Researcher: The target is the flagellar FliJ protein from Listeria, and the binder is an 85-residue minibinder.

Target sequence: MTEESRRIRRKQEEEEAVFLREKQGLMNQGEALYQQKIETIRALDDLADRTRYYLQDFVADRSDLNQAFHMIGSASDEVTMVYRKEEDALTYKIEELEKKHRKKQAEYEQELLDTRGEQ

Starting binder: SLVEKMEILLINAILIARALDEGDEELLEESLEKVRETAKEIKKENIFLFKVMRKILKKFIRLKAKKKESADEGVELIDEIFDDV

Co-folded model of the target and the binder:
Amino acid sequence: MTEESRRIRRKQEEEEAVFLREKQGLMNQGEALYQQKIETIRALDDLADRTRYYLQDFVADRSDLNQAFHMIGSASDEVTMVYRKEEDALTYKIEELEKKHRKKQAEYEQELLDTRGEQ
Amino acid sequence: SLVEKMEILLINAILIARALDEGDEELLEESLEKVRETAKEIKKENIFLFKVMRKILKKFIRLKAKKKESADEGVELIDEIFDDV
């Protein structure tokens, strides 16, 4: 292994380390996003239960109470839509990071091949 | 808790709609301040819930407001608060 080949491999290893660190950061964001979704769904379920007991005292019209329950149910659909949008954006970032990594690794592998052919 | 903060937001959305319908400036200012304070807290704890509550509050105001102009103004005020915090 030549001095030039060792230098190229060191750059390759450095790029790999940066990629893994950045990917782990994005994966951690994905886990946080999922936990926030679950927490929000649980909070909406609790609110629906509480609304039955609390709003009955403040709302004279049963029609308004039924509309409040419908609004809370619709919020679960909104949570699902917001989560999917955020999840898709994060997935795109990870895919772009992986594409950049594969391109850089292929470039270093070609450099190593060129070095071996000269020496 | 997050549920208690969600309750505070919903109650004050109802009060905003009522204040706009009745022209009660003092109630409006108090209710808007409470929404602003609570929205800041939710944003720090759960950005996901912050975004969802923005949509829920606007729907609640449109449900409760009796006048179209009150509903439109209330929704605009919610958007201004959530953009600003």
């Amino acid at each position: 292994m030549t001095e030039e080949s060792r230098r190229i491999r060191r750059k390759q290893e450095e790029e790999e380390a940066v990629f893994l660190r950045e990917k782990q950061g994005l994966m951690n964001q994905g886990e946080a996003l999922y936990q926030q979704k679950i927490e929000t769904i649980r909070a909406l379920d609790d609110l629906a239960d509480r609304t039955r007991y609390y709003l009955q005292d403040f709302v004279a019209d049963r029609s308004d109470l039924n509309q409040a329950f419908h609004m809370i149910g619709s919020a679960s659909d909104e949570v699902t839509m917001v989560y999917r949008k955020e999840e898709d954006a994060l997935t795109y970032k990870i895919e772009e990071l992986e594409k950049k990594h594969r391109k850089k690794q292929a470039e270093y592998e070609q450099e190593l091949l060129d070095t071996r052919g000269e020496q | 808790s997050l549920v208690e903060k969600m309750e505070i937001l919903l109650i004050n959305a109802i009060l905003i709609a009522r204040a706009l319908d009745e022209g009660d400036e003092e109630l409006l200012e108090e209710s808007l301040e409470k929404v602003r304070e609570t929205a800041k807290e939710i944003k720090k704890e759960n950005i996901f819930l912050f975004k969802v509550m923005r949509k829920i509050l606007k729907k609640f105001i449109r449900l409760k407001a009796k006048k179209k102009e009150s509903a439109d103004e209330g929704v605009e005020l919610i958007d201004e608060i959530f953009d600003d915090v």

Where do they meet?

Modeller: Binder helices 1 and 3 lie against a mostly helical site, spanning target Leu33 to Leu55 and Asp64 to Glu86, with Phe58 and Val59 in the loop between. Every structure and binding outcome here is a computer prediction of the interface, not a measurement.

Researcher: Each step modifies the best binder so far, the template. Binder Lys64 only grazes target Asp64. Is Lys64Phe better, worse or equivalent?

Modeller: A far better binder, by prediction, and it becomes the template. Phe64 rests against target Asp64 and Ala68, while binder helix 1 picks up target Leu47, Tyr54 and Ile72. This spot probably suits a hydrophobic side chain better than a charged one.

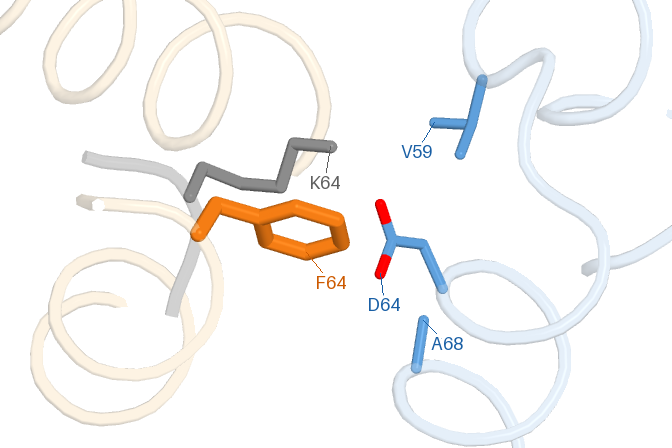
Lys64Phe, with the old side chain gray, the new one orange, and target Val59, Asp64 and Ala68 blue. The close-ups each come from a single predicted structure, whose polar contacts are dashed; a bond that most other predictions lack is treated as absent in the text.

Researcher: Binder Leu10 touches target Leu47 and Ile72, Ile11 touches target Leu55 and Phe58, Leu15 shares Phe58, and Lys55 meets target Glu78 and Val82. Do Leu10Gln, Ile11Leu, Leu15Asp and Lys55Ala leave affinity intact?

Modeller: No, predicted affinity drops sharply. Gln10 hydrogen-bonds to target Thr51 and Leu11 shifts to target Tyr54, while Asp15 and Ala55 make no lasting contact. Putting polar groups on a hydrophobic face is a plausible cause, though no replacement is isolated.

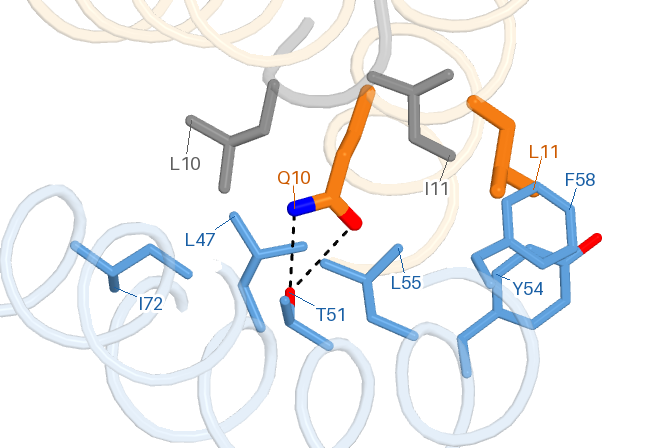
Leu10Gln and Ile11Leu with target Leu47, Thr51, Tyr54, Leu55, Phe58 and Ile72.

Researcher: Binder Asn46 hydrogen-bonds to target Gln36 and Glu39, Lys59 pairs with target Glu78, and Phe60 covers target Ala68, Met71 and Ile72. I'm worried that Asn46Leu, Lys59His and Phe60Asp, with Ile11Phe beside target Phe58, might wreck binding. Should I be?

Modeller: Yes, binding is predicted to worsen greatly. The binder sits differently, with Leu46 against target Thr40, Leu44 and Val79 and the other new residues disengaged. Burying aspartate where Phe60 sat would be costly, which may contribute.

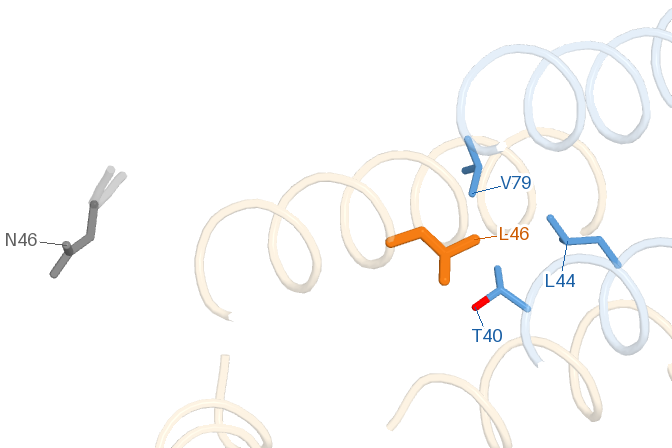
Asn46Leu with target Thr40, Leu44 and Val79, the old binder overlaid on the new pose.

Researcher: What is your best estimate for Asn46Leu alone, replacing the loop residue bonded to target Gln36 and Glu39?

Modeller: It preserves binding, by this estimate, and the template stays. Leu46 still touches both residues, so packing may offset the lost hydrogen bonds. This replacement alone doesn't account for the previous drop.

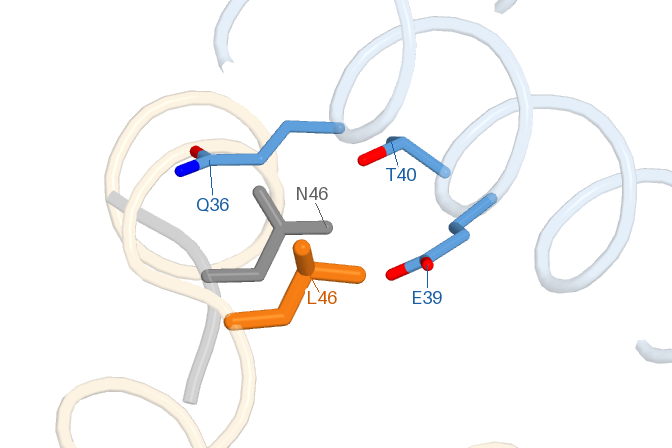
Asn46Leu with target Gln36, Glu39 and Thr40.

Researcher: Binder Phe64 lies against target Asp64 and Ala68. What does Phe64Asn do?

Modeller: It weakens predicted binding. Asn64 finds no steady partner, and distant hydrogen bonds to target Gln36 and Glu39 disappear. A small polar side chain seems poorly suited here.

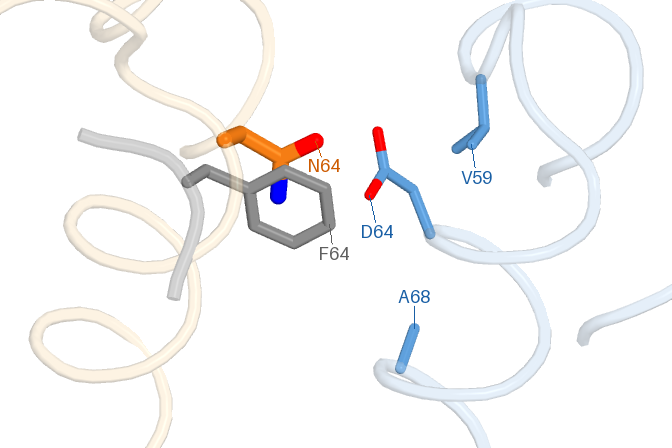
Phe64Asn with target Val59, Asp64 and Ala68.

Researcher: Binder Leu49 touches target Thr40, and Ile56 touches target Ala75. How do you rate Leu49Ala with Ile56Leu?

Modeller: A better binder, as modelled, so both enter the template. Ala49 only brushes Thr40, Leu56 reaches target Met71 and Ile72, and binder Lys55 regains a salt bridge with target Glu78. Leucine's shape may fit that hydrophobic patch better, or less bulk at 49 may let the helix settle.

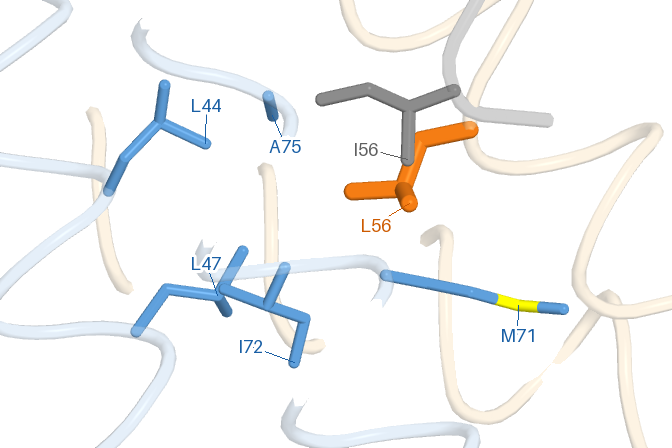
Ile56Leu with target Leu44, Leu47, Met71, Ile72 and Ala75.

Researcher: Binder Met6 contacts target Ala43, Leu44 and Leu47. Does affinity survive Met6Tyr, together with Leu56Asn at that hydrophobic patch?

Modeller: No, computed affinity drops. Tyr6 trades target Leu47 for Thr40, and Asn56 leaves target Met71 and Ile72 for only faint contacts. Lost hydrophobic packing at 56 is a likely reason, but the tyrosine could also matter.

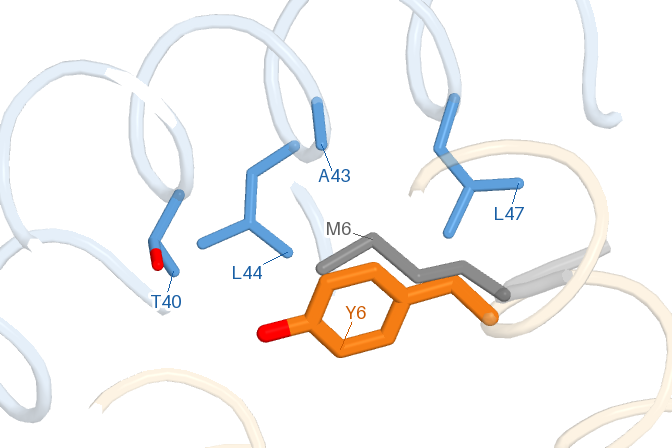
Met6Tyr with target Thr40, Ala43, Leu44 and Leu47.

Researcher: Binder Lys51 touches target Val82 and forms a salt bridge with target Glu86. Should Lys51Arg worry me?

Modeller: No, it seems to leave predicted binding alone. Arg51 keeps both interactions, presumably because it is also long and positive.

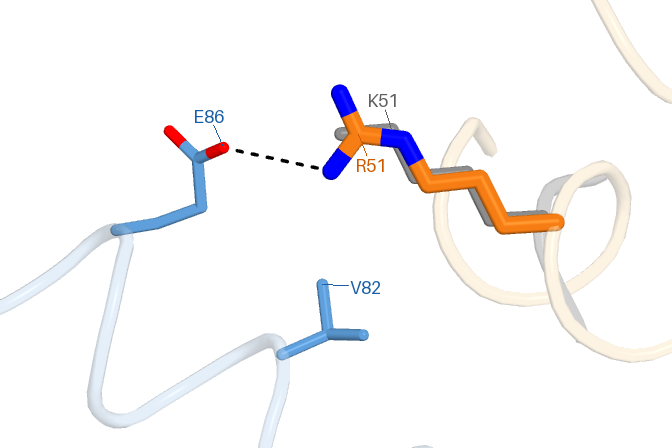
Lys51Arg with target Val82 and Glu86.

Researcher: Binder Arg18 touches target Phe58 and hydrogen-bonds to its backbone, while Phe64 now meets target Val59, Asp64 and Ala68. Would Arg18Met with Phe64Leu strengthen, weaken or preserve binding?

Modeller: Preserve it, by this prediction. Met18 stays against Phe58, Leu64 skims target Phe58 and Val59, and binder Met53 gains target Leu47. Hydrophobic character may suffice at 64, though such light contact doesn't fully explain the tolerance.

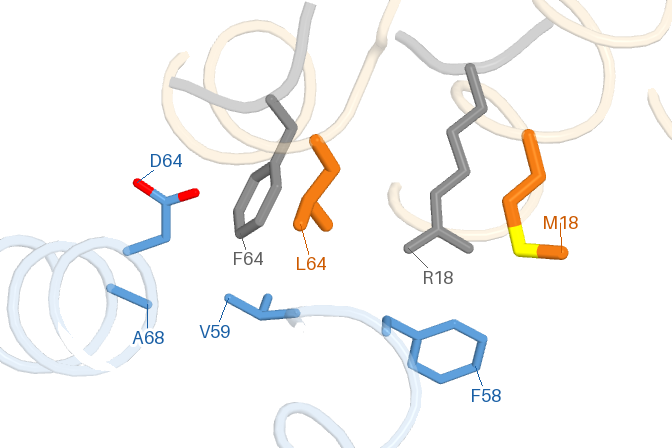
Phe64Leu and Arg18Met with target Phe58, Val59, Asp64 and Ala68.

Researcher: Binder Glu7 pairs with target Arg50 and leans on target Tyr54. What does Glu7Asp do?

Modeller: Nothing notable; modelled binding holds steady. Asp7 retains both interactions, so the shorter acid apparently reaches far enough.

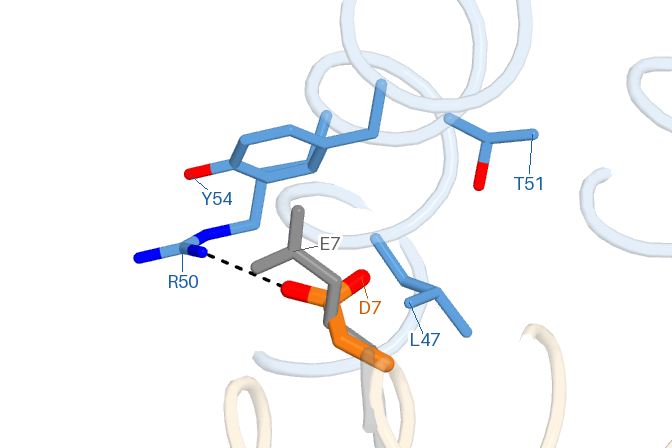
Glu7Asp with target Leu47, Arg50, Thr51 and Tyr54.

Researcher: Binder Asn46 now hydrogen-bonds to target Gln36 and Thr40, and Phe48 sits among target Leu33, Gln36, Thr40, Val82, Tyr83 and Glu86. Evaluate Asn46His with Phe48Met.

Modeller: Equivalent, by prediction. His46 hydrogen-bonds to target Glu39 instead, and Met48 fills much the same space, adding target Lys37 and Val79. That pocket appears not to require an aromatic ring.

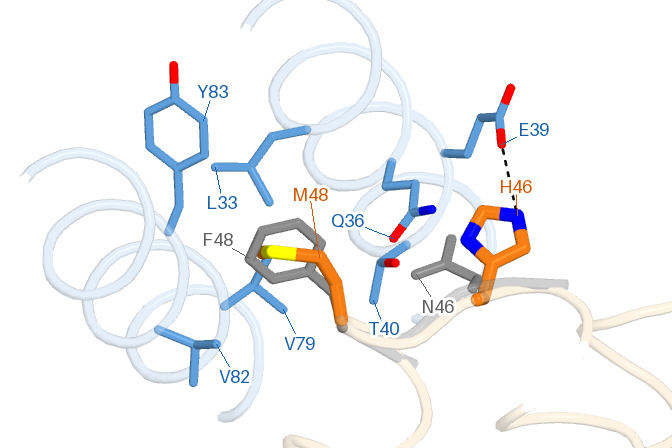
Phe48Met and Asn46His with target Leu33, Gln36, Glu39, Thr40, Val79, Val82 and Tyr83.

Researcher: Take Asn46Gln at that same loop position, plus Lys55Gln, where the lysine pairs with target Glu78. Is affinity intact?

Modeller: Yes, predicted affinity is intact. Gln46 keeps the hydrogen bonds to target Gln36 and Thr40, and Gln55 still touches Glu78. The salt bridge looks dispensable in this setting.

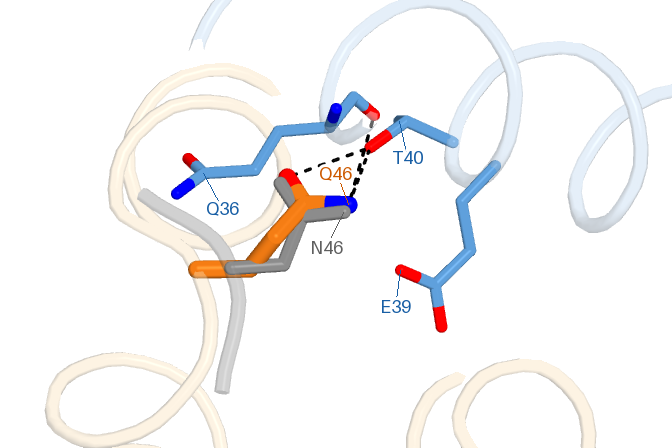
Asn46Gln with target Gln36, Glu39 and Thr40.

Researcher: Binder Glu7 pairs with target Arg50, Leu10 touches target Leu47 and Ile72, Phe48 fills the pocket by target Tyr83, and Val52 meets target Leu44, Glu78 and Val79. Might Glu7Lys, Leu10Ile, Phe48Ile and Val52Ser wreck binding?

Modeller: No, they are expected to enhance it greatly, and all four join the template. Lys7 keeps target Tyr54 without the salt bridge, Ile10 meets target Leu55 and Ile72, Ile48 retains most of the pocket, and Ser52 touches target Val79. Binder Met6 and Ala49 close onto target Thr40. Smaller side chains may let the helices seat better, but the contacts neither explain so large a gain nor single out a replacement.

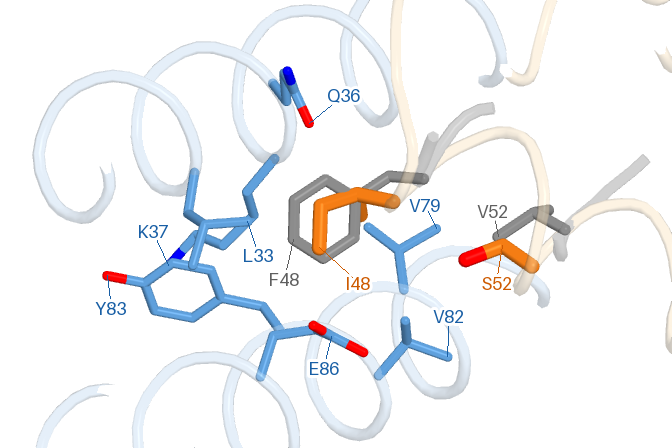
Phe48Ile and Val52Ser with target Leu33, Gln36, Lys37, Val79, Val82, Tyr83 and Glu86.

Researcher: Binder Arg18 bonds to the backbone of target Phe58, and Lys59 hardly reaches target Met71. What is your estimate for Arg18Ala with Lys59Leu?

Modeller: Binding is preserved, as computed. Ala18 loses contact, Leu59 remains marginal, and binder Ile14 gains target Leu55. Neither original side chain seems essential.

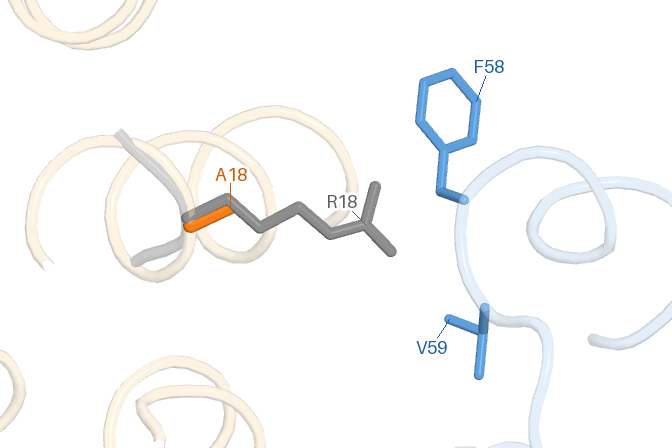
Arg18Ala with target Phe58 and Val59.

Researcher: Binder Glu45 grazes target Gln36, Asn46 bonds to target Gln36, Glu39 and Thr40, Ala49 touches Thr40, and Lys51 meets target Val82 and Glu86. What do Glu45Ala, Asn46Leu, Ala49Leu and Lys51Tyr do?

Modeller: They weaken predicted binding severely. Ala45 disengages, Leu46 packs without those hydrogen bonds, Leu49 reaches target Leu44, and Tyr51 merely brushes target Tyr83. Binder Leu2 and Val3 lose target Ala43. Added bulk and the lost Glu86 salt bridge may both contribute; Asn46Leu alone is neutral on an earlier template.

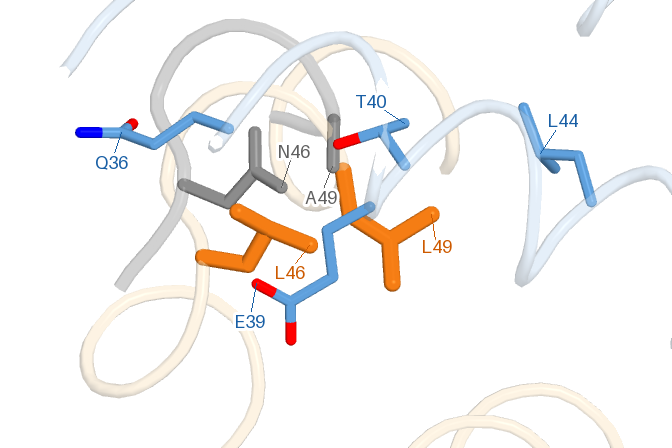
Asn46Leu and Ala49Leu with target Gln36, Glu39, Thr40 and Leu44.

Researcher: Binder Leu2 touches target Glu39 and Ala43, Ile11 touches target Phe58, Glu45 skims target Gln36, and Phe60 covers target Ala68, Met71 and Ile72. Evaluate Leu2Phe, Ile11Glu, Glu45Arg and Phe60Tyr together.

Modeller: A worse binder, by prediction. Phe2 and Glu11 keep the same partners, Arg45 pairs with target Glu39, and Tyr60 hydrogen-bonds to the Ala68 backbone but loses Ile72. Polar groups against hydrophobic surfaces may cost more than the new bonds return.

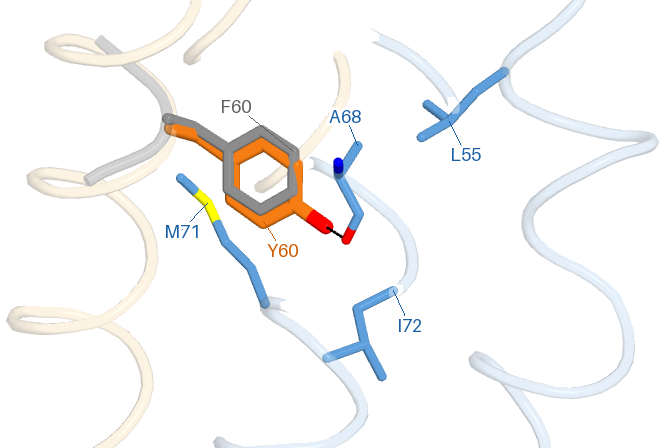
Phe60Tyr with target Leu55, Ala68, Met71 and Ile72.

Researcher: Does Ile11Val, at the contact with target Phe58, leave affinity intact?

Modeller: Yes, modelled affinity is intact. Val11 still meets Phe58, so a slightly smaller hydrophobic residue seems sufficient.

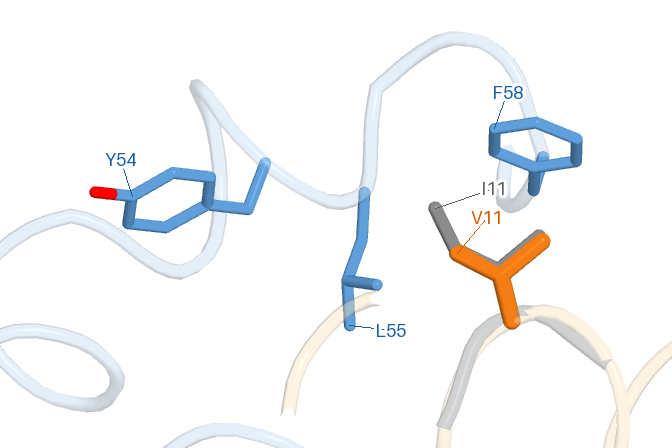
Ile11Val with target Tyr54, Leu55 and Phe58.

Researcher: Should I worry about Glu45Arg, beside target Gln36, combined with Phe60Met, over target Ala68, Met71 and Ile72?

Modeller: No, predicted binding seems unaffected. The Arg45 backbone hydrogen-bonds to Gln36, and Met60 keeps the ring's partners, probably because it is also large and nonpolar. That makes Glu45Arg a less likely cause of the earlier decline.

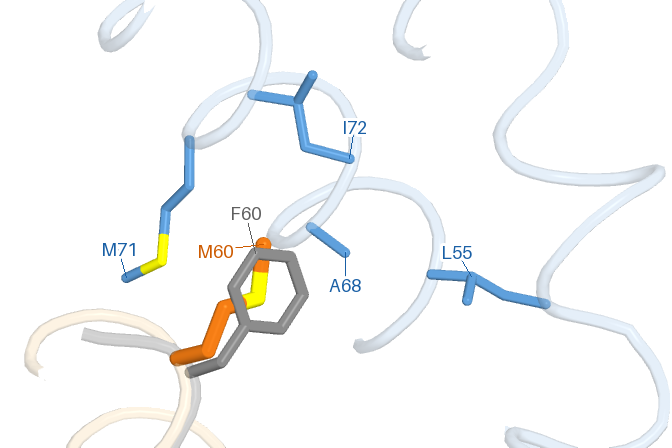
Phe60Met with target Leu55, Ala68, Met71 and Ile72.

Researcher: Which design comes out best overall?

Modeller: The template carrying Glu7Lys, Leu10Ile, Phe48Ile, Leu49Ala, Val52Ser, Ile56Leu and Lys64Phe. It is predicted to bind far better than the start, with a confidently modelled interface.

Final binder: SLVEKMKILIINAILIARALDEGDEELLEESLEKVRETAKEIKKENIIAFKSMRKLLKKFIRLFAKKKESADEGVELIDEIFDDV

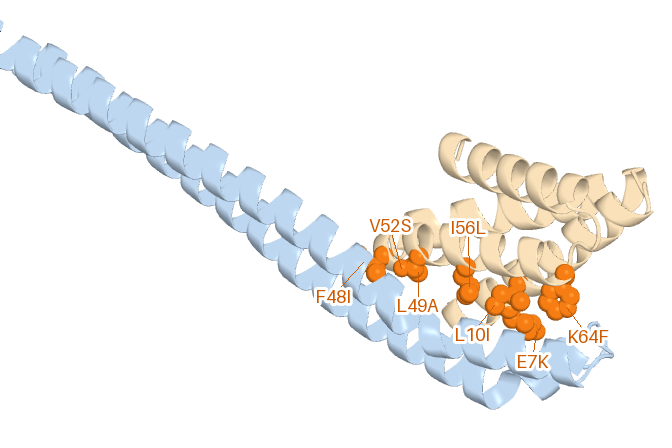
The whole final complex, with the target pale blue, the binder pale orange, and side chains that differ from the start as orange spheres.

Researcher: What does this target want from a binder?

Modeller: The predictions favor a hydrophobic face built from two helices. On binder helix 3, Leu56 and Phe60 cover target Ala68, Met71, Ile72 and Ala75, with methionine tolerated at 60. Binder position 64 gives the clearest evidence, since phenylalanine beats both lysine and asparagine in single replacements. On helix 1, binder Met6 lies over target Ala43, Leu44 and Leu47, Ile10 meets target Leu55 and Ile72, and Ile11 and Leu15 cover target Phe58.

Near target Thr40, Val79 and Tyr83, they favor a nonpolar residue at binder position 48 with small neighbours at 49 and 52, although that evidence comes only from combinations. Binder positions 7, 18, 46 and 55 accept varied side chains, while lysine or arginine at 51 keeps the pairing with target Glu86.

They disfavor asparagine at 64, combinations that put polar or charged groups at binder positions 10, 11, 15, 56 or 60, and the combination that includes more bulk at 49 and no charge at 51. Extra hydrogen bonds are not expected to make up for lost hydrophobic packing.